# Reading a nanobody interface on a bAvd family protein

The surface in play is a patch where two helices of the target meet the loops beside them. Part of it is greasy, part is polar and aromatic, and acidic side chains sit around it. The target is a diversity-generating retroelement protein of the bAvd family, from the FCB group, and the binder is a nanobody. Every structure and binding effect described here is computed; none has been measured.

Target sequence: MRDFKTLDIWKRGISLSKMIYVLSREFPAEEKFGLQSQIRRAATSIPINIAEGCGRDSLKDFAHFIHIAEGSASELECELIIAVELGFITDYQATPLIEEISQIRKMMNSYKIKIQDTLSLKKKKSFEQDS

Starting nanobody: EVQLVESGGGLVQPGGSLRLSCAASGRIGDIISSGWYRQAPGKGRELVAGILSDNISTGYADSVKGRFTISRDNAKNTLYLQMNSLRPEDTAVYYCAFNIKRRGGSGSGSYDYWGQGTLVTVSS

A model of the two together, with the target as the first chain:
Amino acid sequence: MRDFKTLDIWKRGISLSKMIYVLSREFPAEEKFGLQSQIRRAATSIPINIAEGCGRDSLKDFAHFIHIAEGSASELECELIIAVELGFITDYQATPLIEEISQIRKMMNSYKIKIQDTLSLKKKKSFEQDS
Amino acid sequence: EVQLVESGGGLVQPGGSLRLSCAASGRIGDIISSGWYRQAPGKGRELVAGILSDNISTGYADSVKGRFTISRDNAKNTLYLQMNSLRPEDTAVYYCAFNIKRRGGSGSGSYDYWGQGTLVTVSS
Repeated sequence: MRDFKTLDIWKRGISLSKMIYVLSREFPAEEKFGLQSQIRRAATSIPINIAEGCGRDSLKDFAHFIHIAEGSASELECELIIAVELGFITDYQATPLIEEISQIRKMMNSYKIKIQDTLSLKKKKSFEQDS
Repeated sequence: EVQLVESGGGLVQPGGSLRLSCAASGRIGDIISSGWYRQAPGKGRELVAGILSDNISTGYADSVKGRFTISRDNAKNTLYLQMNSLRPEDTAVYYCAFNIKRRGGSGSGSYDYWGQGTLVTVSS
């Protein structure tokens, strides 16, 4: 099992979640169970799913949970855009977060590719050992 | 009350550099975010850059990426914009903005504060 606390994608996911809580704290009170709740859930799902994947025994499961985290990153970006369109935040507030989401997404994709390469090498090695 | 004063604008040749400053004074609460906008004559106001309370999370309009750098000095409550490789298209009045959570007020929320602007002219 992997220690998720050593992964840059997890560390940056935690920092991103902190900034989402700071920014969304100022949403209108009527959004407490609306967009505020939704954006916070999407943000925290990123590091949570990375940690879940690290707790799994198989590389396939690890890649699957990274893929789920990527989906949460896409949802989060959409929710930030919605928040700007609704006037809950301004574009100068959202742009740094959207940039960070893009960077985290690129890193998660890189990890997913490394896992697939490892799985392909294991499959190739097993085939070459075929009696 | 919060007051924002921009400075550092002026006339510069294409390819030159300028550093804009925006000093915040008055009854400053928790700064949530800060940013720069610009408005060219006869045009709408457009985003240039933003920076969050961690002073690390930054974002830029595509037109300025790689040429401009936003930063903030929390001790001085001063926002900066380092503008390099300036082009005639960068000519505009530049405005700073701070989003601040006021202390001691009733009710929740934060407020946007805007400066009066500083003119940047890029011309040969």

Residues are numbered sequentially along each chain shown. On the target, M19, V22, L23 and P96 supply grease, Y92 and Q93 form a polar, aromatic center, and E26, D91 and E99 bring negative charge. In the starting model, the binder's L52 (CDR2) covers M19, Q93, P96 and L97. Its CDR3 reaches Y92 and Q93 through N99, and E26 through K101. Framework residues Y37, L47 and K65 hold the D91 to E99 side.

Each step below makes one or more swaps in the parent sequence, meaning the best design so far.

## S33A

I'd welcome your opinion: does S33A, a CDR1 swap that trims a hydroxyl, push the predicted affinity up or down?

Result: Up, by prediction, and A33 joins the parent sequence. S33 packs against the target's Y92 and Q93 and hydrogen-bonds to Q93. A33 keeps the packing and gives up the bond. Perhaps burying the hydroxyl costs more than its bond repays.

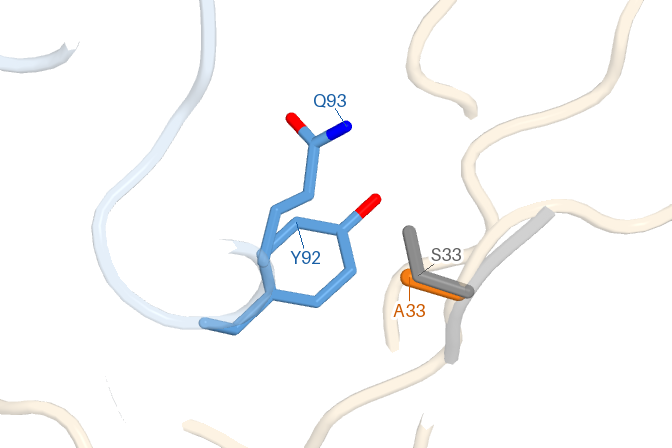
S33A beside target residues Y92 and Q93, with the old side chain in gray, the new one in orange and the target in blue. Throughout, dashed lines are the polar contacts of just the one model drawn; only those that persist from model to model count as bonds in the text.

## G50L/G59T/S110G

Which direction does the predicted affinity move with G50L and G59T in CDR2 plus S110G in CDR3?

Result: Sharply downward, in the model's estimate, so the parent sequence stays. The two glycines only graze the target around Y92, T95 and P96, while S110 packs against E26. The variant has no reliable predicted pose, so there are no new contacts to compare. Side chains added where glycine sat may crowd the surface, but the three swaps can't be separated.

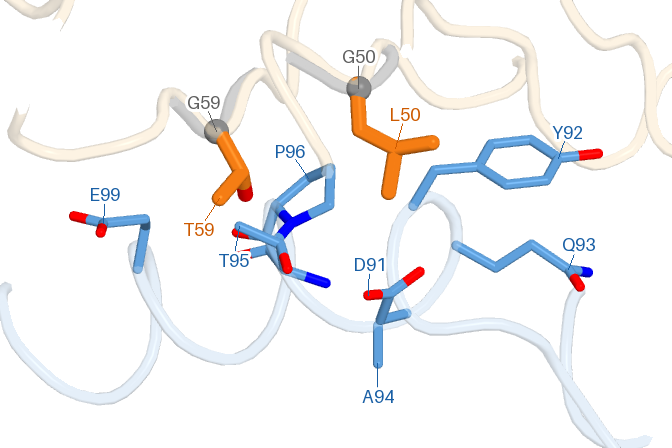
G50L and G59T near target residues Y92, T95 and P96, with the variant laid onto the earlier design's pose.

## K101R/G109R

What happens to binding when two CDR3 positions become arginine, K101R and G109R?

Result: It likely goes up, and both arginines are carried forward. R101 keeps the salt bridge to the target's E26, though it now also lies against R25, a like charge. G109's backbone hydrogen bond to E26 disappears and R109 touches E26 only lightly, while S110 gains a hydrogen bond there. Extra positive charge near an acidic residue is a plausible reason, shared between the swaps.

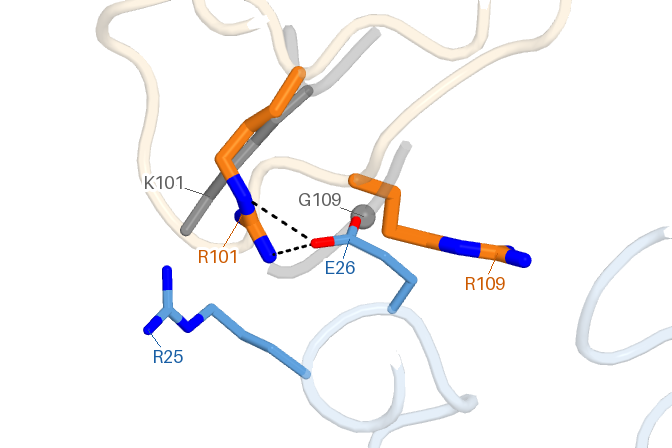
K101R and G109R beside target residues R25 and E26.

## I32M/R101D

Does pairing I32M in CDR1 with R101D in CDR3 cost us anything in predicted binding?

Result: Yes, a great deal is predicted to be lost, and the parent sequence is kept. There, R101 bridges to E26 and I32 lightly touches V22, L23, E26 and Q93. The variant's pose can't be trusted. Aspartate would set a negative charge near E26's own, a likely problem, though I32M may contribute.

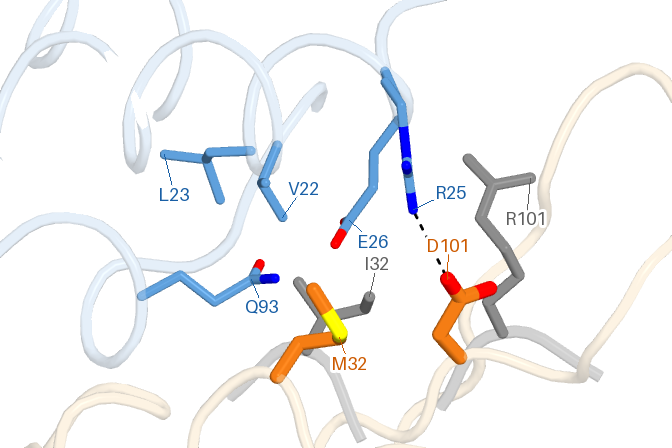
I32M and R101D near target residues V22, L23, R25, E26 and Q93.

## A33T/R109G

Does A33T in CDR1, together with R109G in CDR3, improve predicted binding?

Result: No, the model expects it to be much worse, and neither swap is kept. A33 packs on Y92 and Q93, and R109 makes slight contact with E26. No dependable pose emerges for the variant. Threonine is bulkier than alanine and restores a hydroxyl, which may suit this spot poorly, but the loss of R109's charge is mixed in.

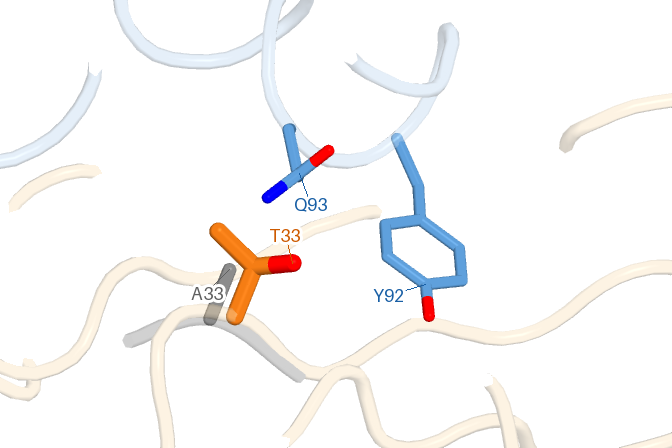
A33T beside target residues Y92 and Q93.

## G50A/D54W

I'd like your view on two CDR2 swaps, G50A and D54W: is the predicted affinity pushed up or down?

Result: Down, by prediction, so the parent sequence stands. A50 gains packing on Y92 and P96, and S57 gains P96. But position 54 trades M19 for K18, L52 and N99 both lose packing on Q93, and R101 no longer packs on R25. Bulky tryptophan may disturb its neighbors; the pair doesn't show which swap is to blame.

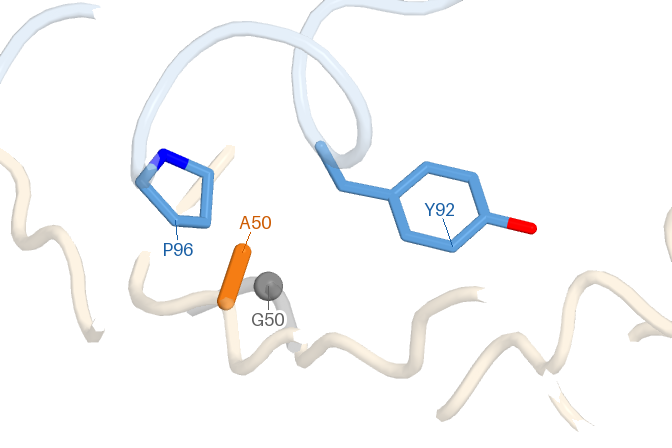
G50A beside target residues Y92 and P96.

## S34Y

Which direction does the predicted affinity move with S34Y, a much larger side chain in CDR1?

Result: Downward, the model suggests, and S34 is retained. Serine and tyrosine both make only slight contact with the target's Y92, and no other contact changes. The contacts leave this result unexplained.

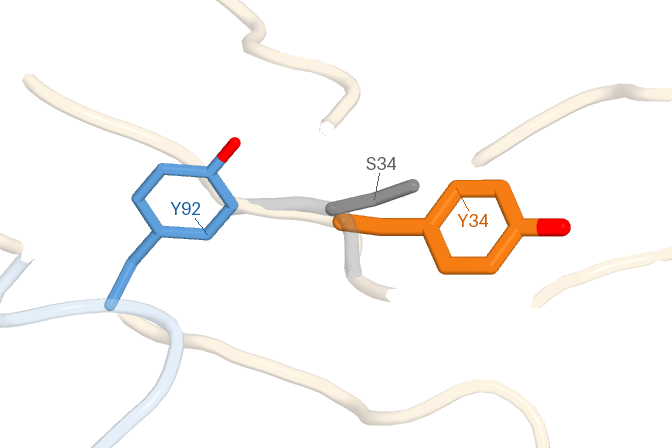
S34Y beside target residue Y92.

## G50A/G59D

What happens to binding when CDR2 takes G50A and G59D?

Result: It likely goes down by a wide margin, and both glycines remain. G50 brushes Y92 and P96; G59 brushes T95, P96 and E99. The variant yields no reliable pose. An aspartate near acidic E99 invites repulsion, a fair guess at the cause, but G50A can't be cleared.

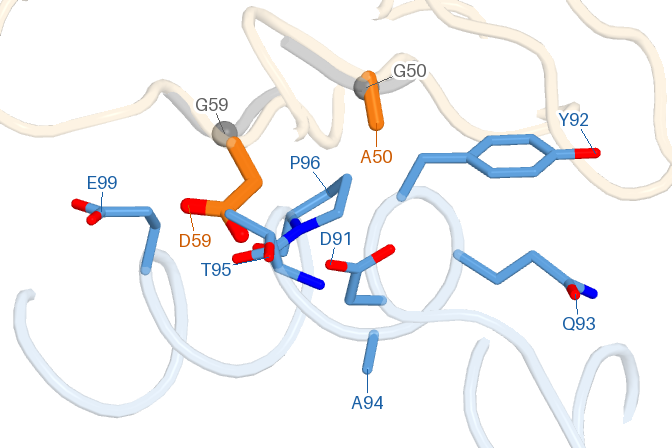
G50A and G59D near target residues Y92, T95, P96 and E99, with the variant laid onto the earlier design's pose.

## T58L

Does T58L, a greasier side chain in CDR2, cost us anything in predicted binding?

Result: Yes, some binding is predicted to be lost, so T58 stays. Both side chains lightly touch P96 and E99. The binder's Y37 even gains a hydrogen bond to the backbone of Y92, which evidently doesn't compensate. Leucine is a poorer companion than threonine for charged E99, which may matter here.

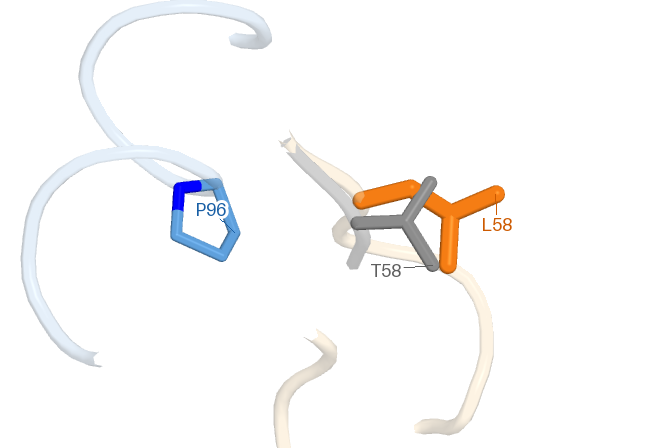
T58L beside target residue P96.

## N99Q

Does N99Q in CDR3, which keeps the amide but lengthens the side chain, improve predicted binding?

Result: No, it is predicted to be far worse, and N99 is kept. Q99 retains the backbone hydrogen bond to Y92 and the hydrogen bond to Q93, but loses the packing on Q93. S110 also loses its backbone hydrogen bond to E26. The longer side chain probably fits less well.

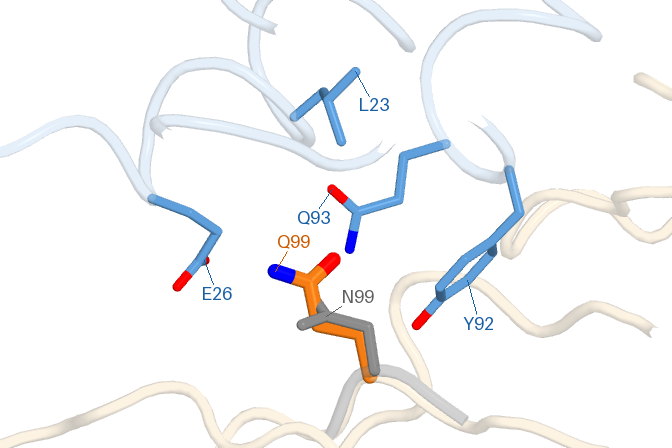
N99Q near target residues L23, E26, Y92 and Q93.

## S34Y/S53F/G105S

S34Y in CDR1 now comes with S53F in CDR2 and G105S in CDR3. Your opinion: predicted affinity up or down?

Result: Down, the prediction says, and none of the three is adopted. F53 turns a light touch into real packing on M19 and V22, Y34 still only grazes Y92, and position 105 has no steady contact either way. The gain in contact doesn't explain the loss, although S34Y also fell when tried alone.

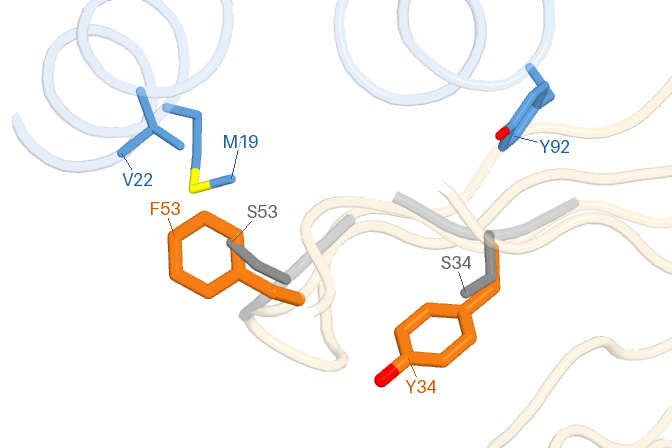
S34Y and S53F near target residues M19, V22 and Y92.

## F98L

Which direction does the predicted affinity move with F98L in CDR3?

Result: Steeply downward, by the model's reckoning, so F98 stays. Both side chains just touch Y92, but neighboring N99 loses its packing on Q93. Leucine is smaller and lacks the aromatic ring, so F98 may matter more for supporting its neighbors than for its own contact.

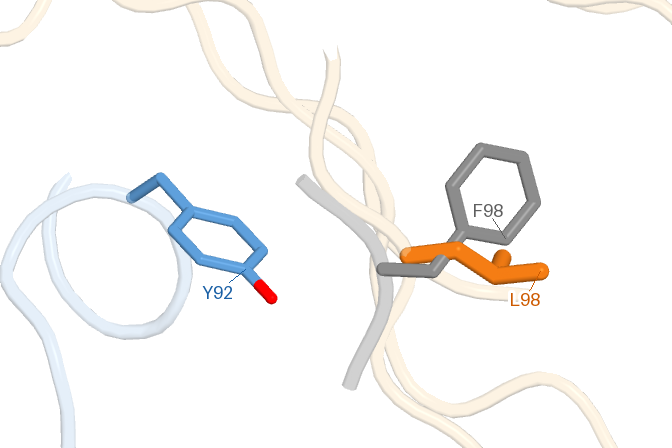
F98L beside target residue Y92.

## G35W/D54G

What happens to binding with G35W in CDR1 and D54G in CDR2?

Result: It likely drops heavily, and the parent sequence is unchanged. There, G35 skims Y92 and D54 packs on M19. The model offers no trustworthy pose for the variant. Tryptophan in place of glycine adds great bulk near Y92, a reasonable suspect, though D54G also removes a side chain that touches the target.

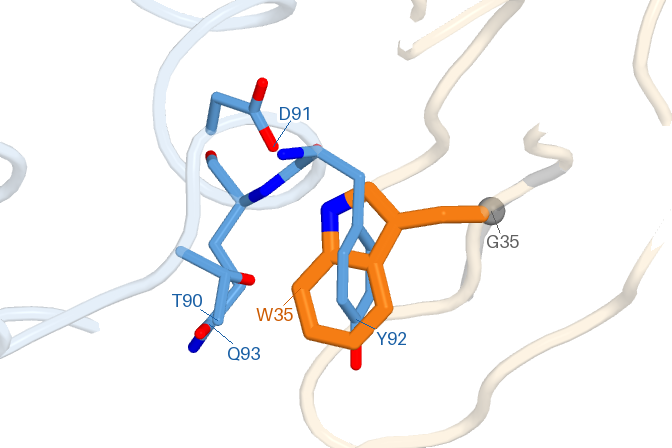
G35W near target residues T90, D91, Y92 and Q93, with the variant laid onto the earlier design's pose.

## I32L/S53F/S57T

Does the trio of I32L in CDR1 with S53F and S57T in CDR2 cost us predicted binding?

Result: No, it is predicted to gain binding, and all three swaps enter the parent sequence. L32 packs on E26, F53 on M19 and V22, and T57 on M19 and P96. L52 picks up L23 but drops M19, D54 also leaves M19, and N99 loses its hydrogen bond to Q93. More nonpolar surface against a greasy patch is a sensible reading, with credit shared by the trio.

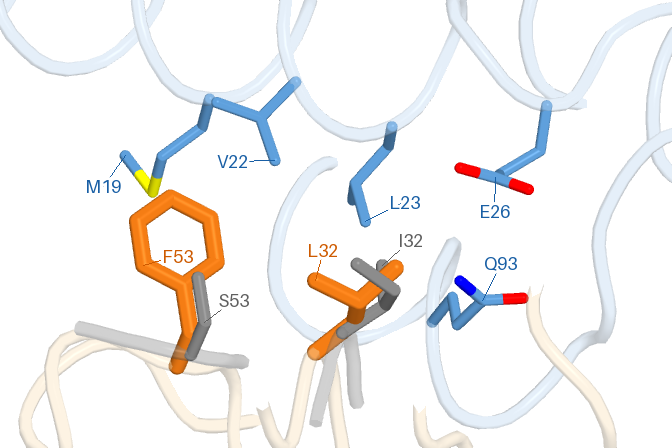
I32L and S53F near target residues M19, V22, L23, E26 and Q93.

## S34P/G35F/N99D

Does combining S34P and G35F in CDR1 with N99D in CDR3 improve predicted binding?

Result: No, the predicted effect is a large loss, and nothing carries over. In the parent sequence N99 packs on Y92 and hydrogen-bonds to it through its backbone, while S34 and G35 touch Y92 lightly. The variant has no confident placement. N99D swaps a neutral amide for a negative charge, which may hurt, but the bulkier CDR1 could too.

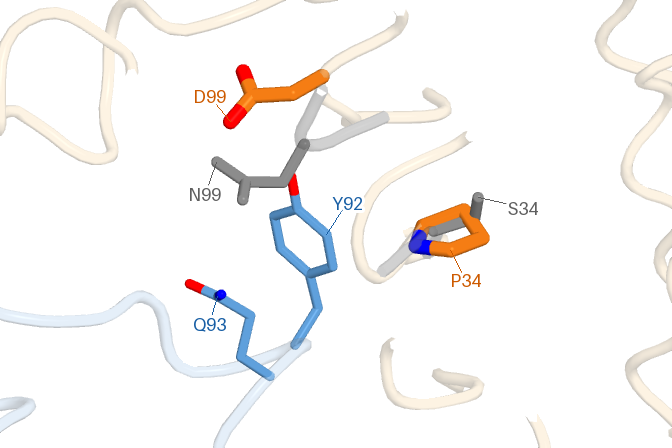
S34P and N99D near target residues Y92 and Q93, with the variant laid onto the earlier design's pose.

## G59L/N99D/D112E

I'm curious which way you'd call G59L in CDR2 with N99D and D112E in CDR3: predicted affinity up or down?

Result: Far down, by prediction, so the parent sequence holds. The binder shifts on the target: L59 lands on L121 and K122, and D99 forms a salt bridge with K114. E112 loses D112's hydrogen bond to Y92, while Y37 and L47 let go of D91. The new contacts apparently don't replace the old ones, and no single swap can be blamed.

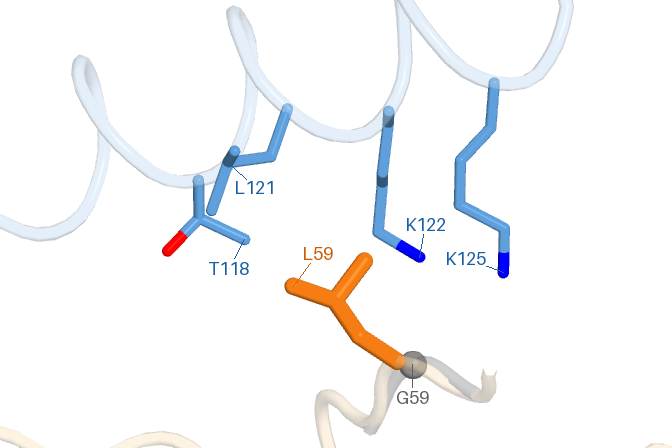
G59L near target residues T118, L121, K122 and K125, with the old binder laid onto the new pose.

## S34Y/N55G/Y111R

Which direction does the predicted affinity move with S34Y in CDR1, N55G in CDR2 and Y111R in CDR3?

Result: Upward, the model predicts, and all three swaps are carried forward. Y34 still only grazes Y92, and positions 55 and 111 have no steady contact before or after. The one gain is D112 packing on Y92, which hardly accounts for the result. S34Y fell alone in an earlier parent sequence, so its effect may depend on its companions or background.

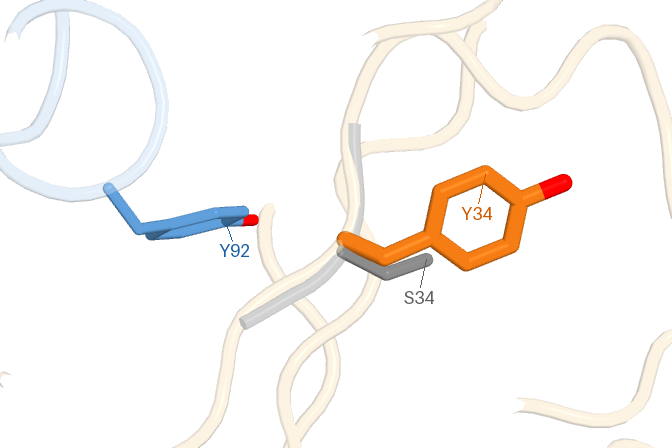
S34Y beside target residue Y92.

## L52D

What happens to binding when CDR2 takes L52D?

Result: It likely collapses, and L52 stays. This leucine packs on M19, L23, Q93, P96 and L97. The variant has no reliable pose. Placing a charge where a nonpolar side chain meets a largely greasy surface is the probable reason.

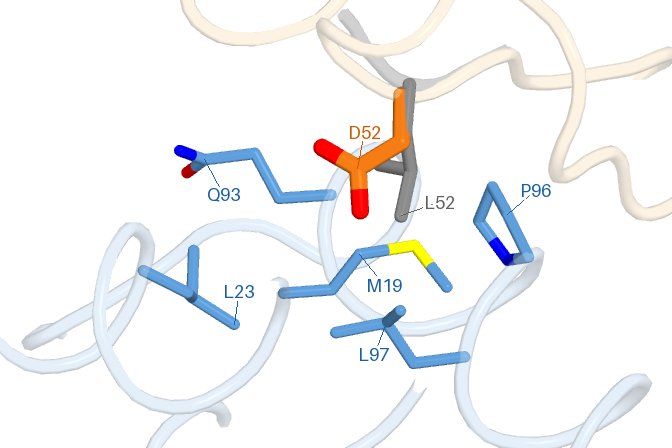
L52D near target residues M19, L23, Q93, P96 and L97.

## The best design

The overall best is the parent sequence that L52D failed to improve. It carries S33A, K101R, G109R, I32L, S53F, S57T, S34Y, N55G and Y111R, and its predicted binding is far better than the start's. In its model, R109 now hydrogen-bonds to E26's backbone and packs on P28.

Final nanobody: EVQLVESGGGLVQPGGSLRLSCAASGRIGDILAYGWYRQAPGKGRELVAGILFDGITTGYADSVKGRFTISRDNAKNTLYLQMNSLRPEDTAVYYCAFNIRRRGGSGSRSRDYWGQGTLVTVSS

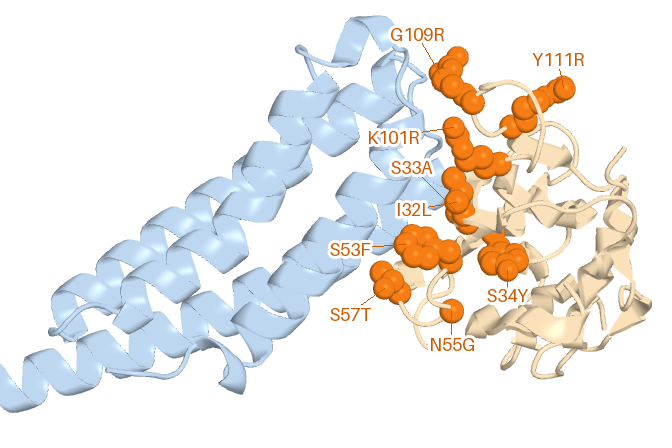
The whole complex, with the target in pale blue, the binder in pale orange and the side chains that differ from the start as orange spheres.

## What this target wants from a binder

The predictions favor a nonpolar CDR2 against M19, V22, L23, P96 and L97. Leucine at 52 is the clearest case, since aspartate there alone is heavily penalized. Phenylalanine at 53 packs well but appears in both a losing and a winning trio, so its own value is unsettled. Threonine at 58 is preferred to leucine.

Around Y92 and Q93, fit matters. Position 33 favors small alanine over serine, and threonine fell in a pair. Position 99 favors asparagine: glutamine fails alone, and aspartate fails in both combinations that include it. Phenylalanine at 98 is worth keeping despite its light contact.

Near E26, the models favor positive charge at 101, with arginine at 109 arriving in the same winning pair; aspartate at 101 sits in a losing one. Y37, L47 and K65 were never varied, but their steady contacts with D91, Y92, T95 and E99 argue for leaving them alone.

Be wary of replacing the glycines at 35, 50 and 59. Every such attempt lost, though always alongside other swaps. And retest a swap when its background changes, as S34Y shows.